The target is the S4 domain-containing protein YaaA from Bacilli.

Target sequence: MADTVKINSEYVTLGQFLQMVDVVSTGGMAKAFLSEHPIYINGEQDNRRGRKLRNGDIVLIPGKGKLKIEQD

Starting nanobody, numbered sequentially along the chain: QVQLQESGGGLVQAGGSLRLSCAASGFLSGIELTGWYRQAPGKEREFVAAIYDDGLTNYADSVKGRFTISRDNAKNTVYLQMNSLKPEDTAVYYCAAIRMYGLRPYEYWGQGTQVTVSS

All structures and binding outcomes here are computational predictions, and none comes from an assay.

Trial 1 makes Asp54Tyr in CDR2 of the starting design, the first parent. Asp54 forms a salt bridge with target Lys66, rests against target Met1 and hydrogen-bonds to the backbone of Met1 and Ala2. Computed binding goes down sharply. The variant cannot be placed reliably on the target, possibly because a bulky, neutral ring replaces a compact partner for the lysine.

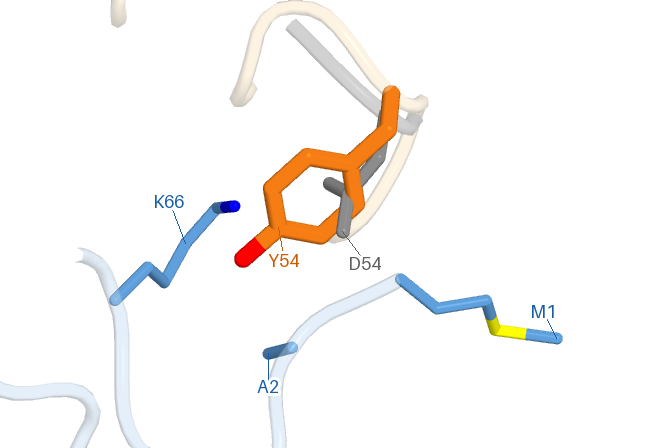
Asp54Tyr laid onto the parent's pose, with the old side chain gray, the new one orange and target Met1, Ala2 and Lys66 blue. The close-ups each come from a single predicted structure, whose polar contacts are dashed; the description keeps to bonds found in a majority of the models.

Trial 2, Asp54Trp, replaces the same link to the target's N-terminus and Lys66. The variant is predicted to bind far worse. No dependable binding geometry emerges, and as with tyrosine, lost charge and added bulk are the likely causes.

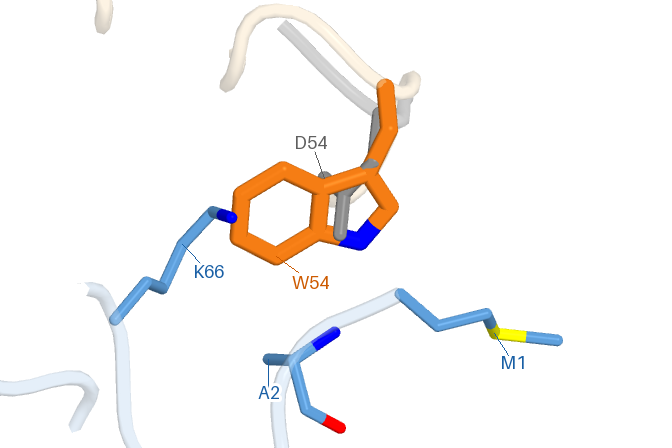
Asp54Trp laid onto the parent's pose, near target Met1, Ala2 and Lys66.

Trial 3 tests Leu103Phe in CDR3, where the leucine lies against the target's loop residues His37 and Pro62. Predicted affinity is about the same, and the parent keeps leucine. Phenylalanine holds both contacts and also reaches target Gly63, which suggests that this spot accepts a larger hydrophobic group without rewarding it.

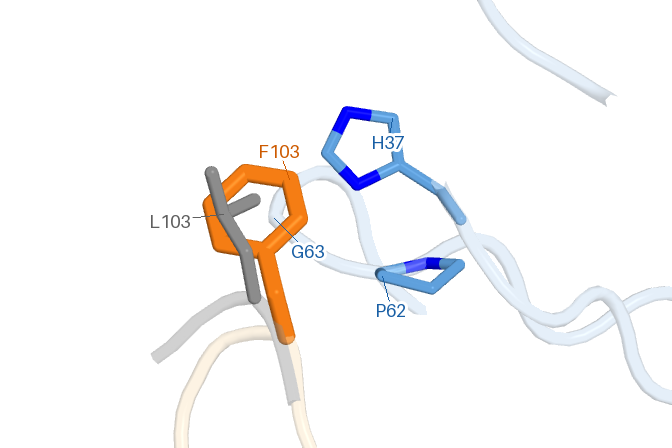
Leu103Phe with target His37, Pro62 and Gly63.

Trial 4 is Glu107Phe in CDR3. The glutamate leans on Tyr40, in a target strand, and hydrogen-bonds to it. The modelled interaction gets much weaker, and the nanobody's placement becomes uncertain. A phenyl ring cannot replace the carboxylate as a hydrogen-bond acceptor, so that polar link probably matters.

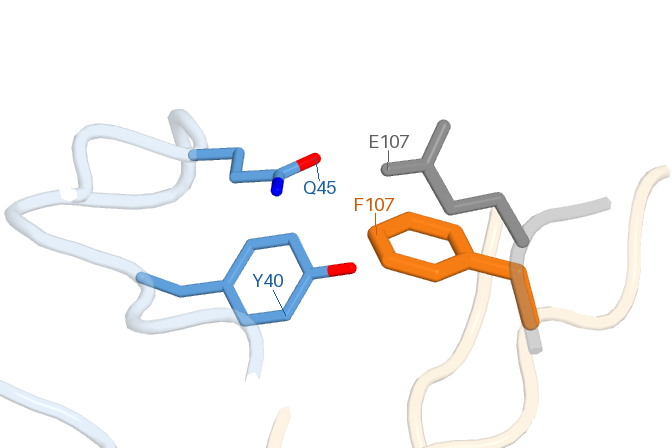
Glu107Phe with target Tyr40 and Gln45.

Trial 5, Ile98Ser, changes another CDR3 residue in contact with target Tyr40. Predicted binding is far weaker. There is no trustworthy complex to inspect, but small, polar serine presumably takes away the hydrophobic surface that supports the tyrosine ring.

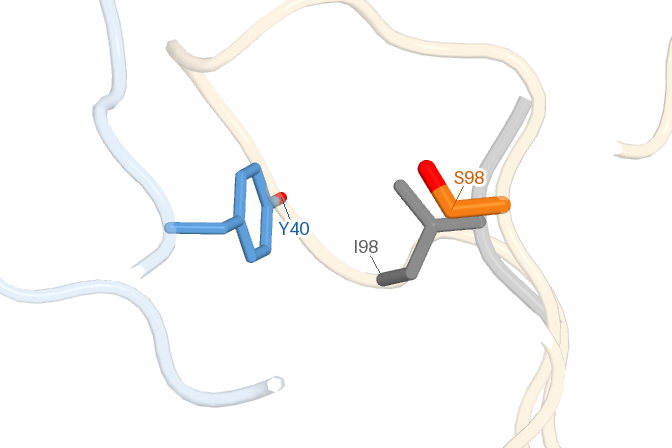
Ile98Ser laid onto the parent's pose, beside target Tyr40.

Trial 6 makes Ile98Trp, again replacing the isoleucine that meets target Tyr40. Predicted affinity decreases steeply, with no well-defined placement on the target. Tryptophan is hydrophobic but much larger, so the position appears to depend on size and shape as well as nonpolar character.

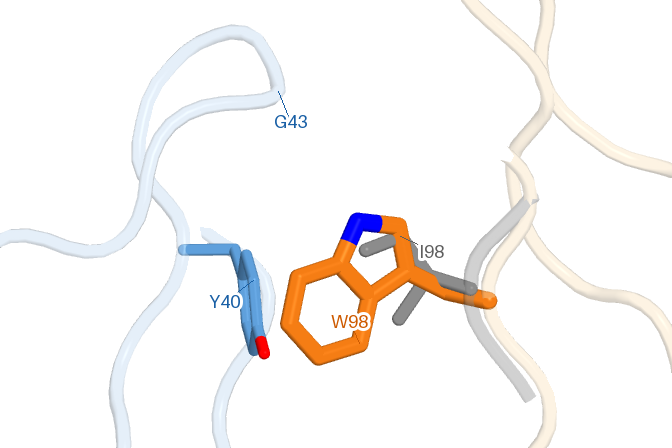
Ile98Trp laid onto the parent's pose, beside target Tyr40 and Gly43.

Trial 7 is Leu56Lys in CDR2, where the leucine touches the target's strand residue Ile58. The variant is predicted to bind much worse. Its contacts cannot be read with confidence, but target Lys66 and Lys68 are nearby, and repulsion between positive charges is a plausible cause.

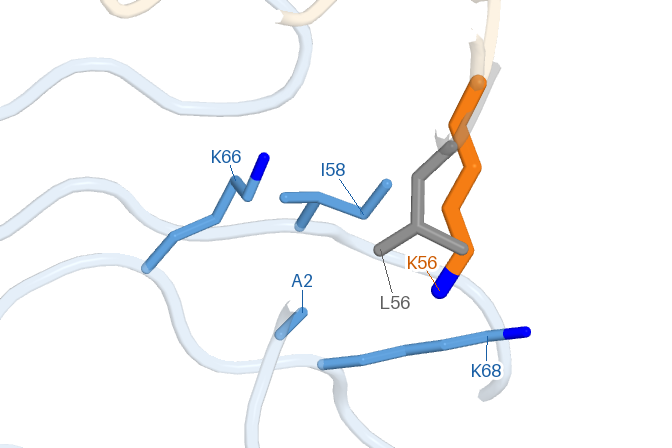
Leu56Lys with target Ala2, Ile58, Lys66 and Lys68.

Trial 8, Asp54Lys, reverses the charge of the residue that engages target Met1, Ala2 and Lys66. Computed binding goes down, though less than with the aromatic substitutions. The new lysine only grazes target Met1, and the salt bridge and hydrogen bonds are gone. Losing the aspartate probably costs all three variants, while a flexible chain may be easier to accommodate than a ring.

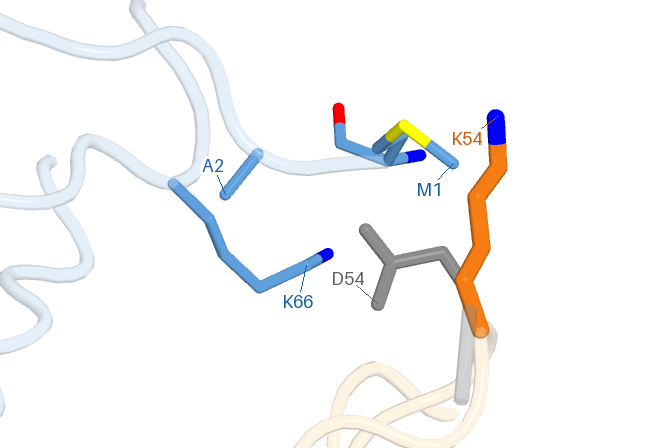
Asp54Lys with target Met1, Ala2 and Lys66.

Trial 9 makes Leu56Asp, at the leucine that rests on target Ile58. Predicted affinity increases, and this variant becomes the parent. Asp56 still touches Ile58 and adds a salt bridge to target Lys66. Binder Asp54 settles against that lysine and away from target Met1, while binder Asp53 loses its own bridge to Lys66 and binder Leu33 eases off target Gly43. The opposite results for lysine and aspartate suggest that this basic patch favors negative charge at position 56.

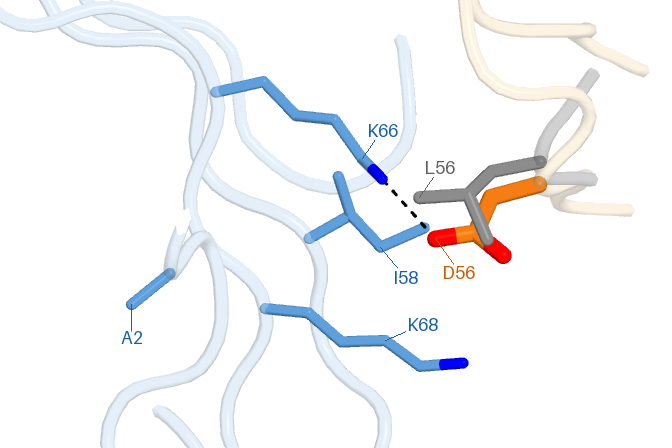
Leu56Asp with target Ala2, Ile58, Lys66 and Lys68.

Trial 10 tests Pro105Tyr in CDR3, where the proline sits against target Pro38 and Tyr40. The modelled interaction is essentially unchanged, so proline stays. Tyrosine meets the same residues, and its extra bulk apparently finds nothing more to engage.

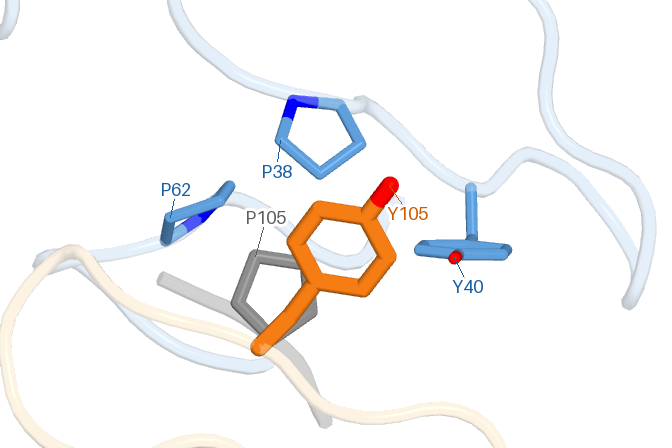
Pro105Tyr with target Pro38, Tyr40 and Pro62.

Trial 11, Ile98Val, trims one carbon from the side chain next to target Tyr40. Computed binding holds about level, and the parent retains isoleucine. Valine preserves the tyrosine contact. Set beside serine and tryptophan, it points to a need for a branched aliphatic residue of moderate size.

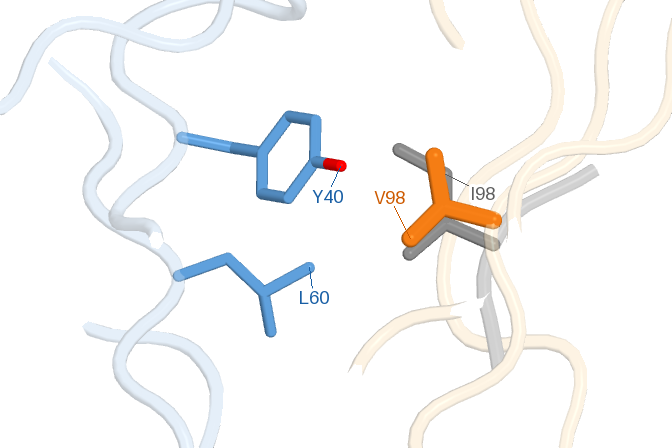
Ile98Val with target Tyr40 and Leu60.

Trial 12 is Tyr52Ser in CDR2. In the current parent, the tyrosine lies across target Ile58 and Lys66 and hydrogen-bonds to the backbone of target Gly43. Predicted binding is much weaker. Serine keeps only the Lys66 contact, and the nanobody shifts: its Glu32 leaves target Leu60 to pair with Lys66, its Leu33 meets target Asn42, and its framework Phe47 lifts off target Gly43 and Glu44. The ring probably helps set the orientation of the whole binder.

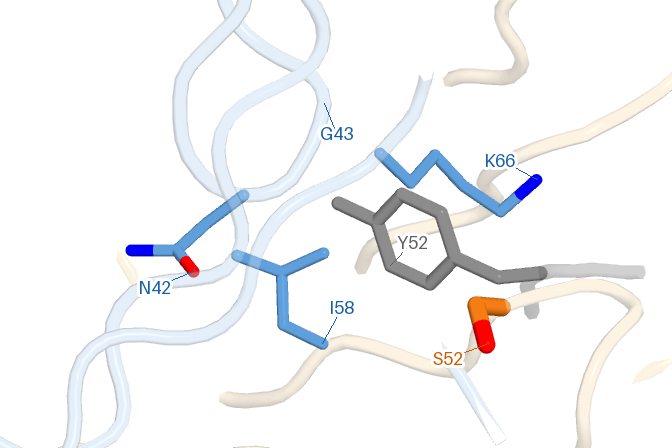
Tyr52Ser with target Asn42, Gly43, Ile58 and Lys66.

Trial 13 makes Leu33Met in CDR1, where the leucine only brushes target Gly43 and Leu60. The modelled interaction gets stronger, and Met33 is carried forward. It sits against Gly43, perhaps because an unbranched, flexible chain can approach the backbone more closely. Binder Tyr52 and Ile98 now reach target Leu60, and binder Met100 reaches target Ile61. This wider packing may outweigh the loss of the hydrogen bond from Tyr52 to Gly43.

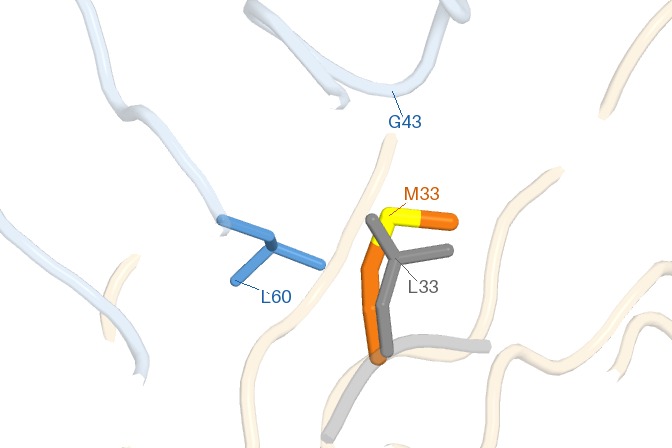
Leu33Met with target Gly43 and Leu60.

Trial 14 combines Asp56Pro+Glu107Met. In the parent, Asp56 forms a salt bridge with target Lys66, and Glu107 hydrogen-bonds to target Tyr40. Predicted affinity decreases greatly, and no reliable complex results. Both substitutions remove a carboxylate that has a partner, and proline also restricts the backbone, but the cost cannot be assigned to either one.

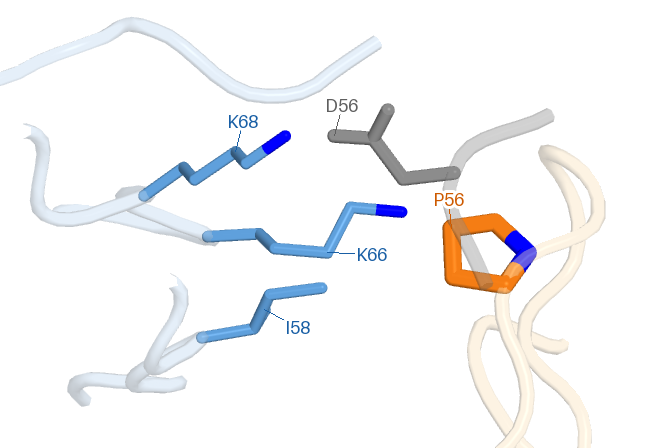
Asp56Pro with target Ile58, Lys66 and Lys68.

Trial 15 combines Glu32Leu+Asn58Met. Glu32 in CDR1 makes only glancing contact with target Leu60 and Lys66, while Asn58 in CDR2 touches and hydrogen-bonds to target Asn42. The variant is predicted to bind better, and both substitutions enter the parent. Leu32 lies against target Leu60 and Gly65, and Met58 gives up the hydrogen bond but spans target Asn42 and Ile58. Added nonpolar contact is a likely reason, although this trial alone cannot say which substitution supplies the gain.

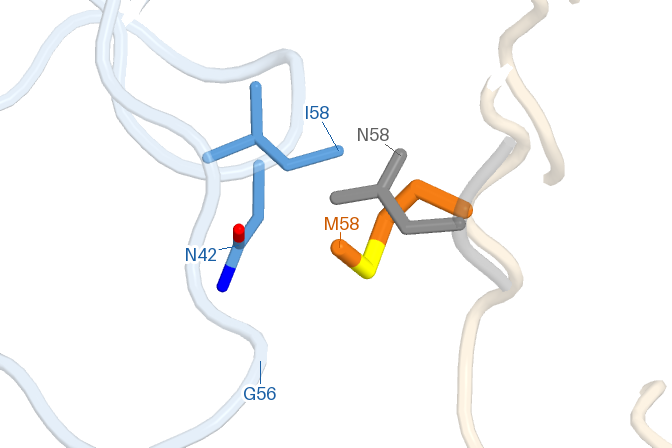
Asn58Met with target Asn42, Gly56 and Ile58.

Trial 16, Pro105Val, returns to the proline against target Pro38 and Tyr40. Computed binding goes up, making this variant the parent. Valine keeps both contacts and adds target Pro62, while binder Asp54 loses its contact with target Ala2. A compact, branched side chain may fill the space toward Pro62 in a way that neither proline nor tyrosine does.

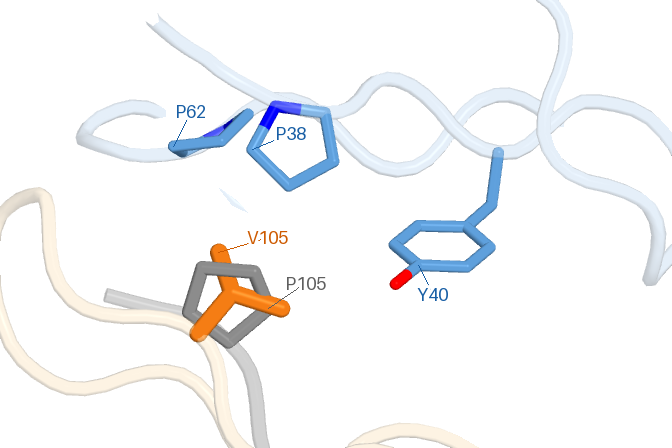
Pro105Val with target Pro38, Tyr40 and Pro62.

Trial 17 makes Leu32Glu, restoring glutamate where the leucine meets target Leu60 and Gly65. Predicted affinity hardly moves, and leucine is retained. Glutamate touches Leu60 but not Gly65, binder Asp56 loses contact with target Ile58, and binder Asp54 comes near the like-charged target Asp3. Since position 32 tolerates either residue in this parent, Asn58Met probably accounts for most of the gain in trial 15.

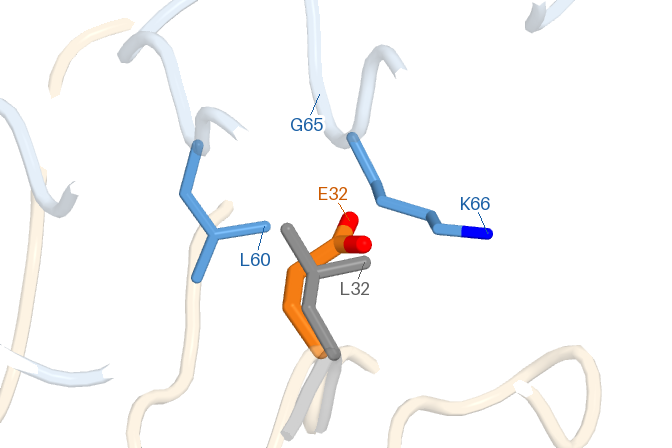
Leu32Glu with target Leu60, Gly65 and Lys66.

The highest-ranked variant in the series is the one from trial 16, carrying Glu32Leu+Leu33Met+Leu56Asp+Asn58Met+Pro105Val. It is predicted to bind far better than the starting design, and its interface is modelled with confidence.

Final sequence: QVQLQESGGGLVQAGGSLRLSCAASGFLSGILMTGWYRQAPGKEREFVAAIYDDGDTMYADSVKGRFTISRDNAKNTVYLQMNSLKPEDTAVYYCAAIRMYGLRVYEYWGQGTQVTVSS

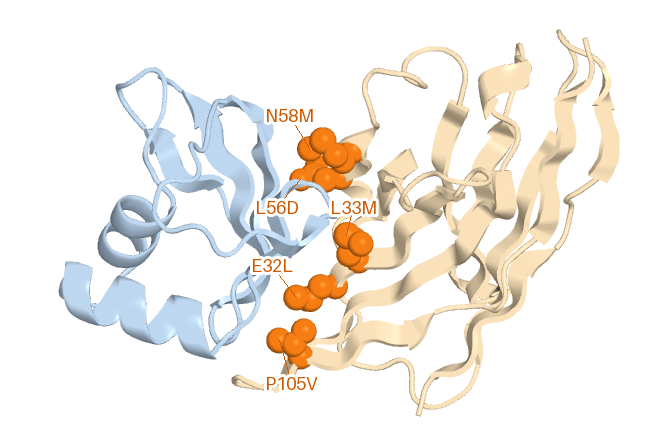
The whole final complex, with the target pale blue, the binder pale orange and the side chains that differ from the start as orange spheres.

The predictions favor a binder that meets target Lys66 with short acidic side chains, here Asp54 and Asp56, and lays an aromatic ring, Tyr52, across target Ile58, Leu60 and Lys66. Around target Tyr40 they favor isoleucine or valine at binder position 98, a hydrogen-bonding glutamate at 107, and a valine at 105 that also reaches target Pro38 and Pro62. Flexible methionines suit binder position 33, against target Gly43, and probably 58, across target Asn42 and Ile58.

Binder position 32 accepts leucine or glutamate, and 103 accepts leucine or phenylalanine. The modelled interface also uses framework Tyr37 and Phe47 around target Gly43, binder Met100 across target Tyr40 and Leu60 to Pro62, and a backbone hydrogen bond between binder Gly102 and target Gly63, though none of these binder positions is varied.

The predictions weigh against lysine at binder positions 54 and 56, aromatic bulk at 54, 98 and 107, and shrinking 52 or 98 to serine.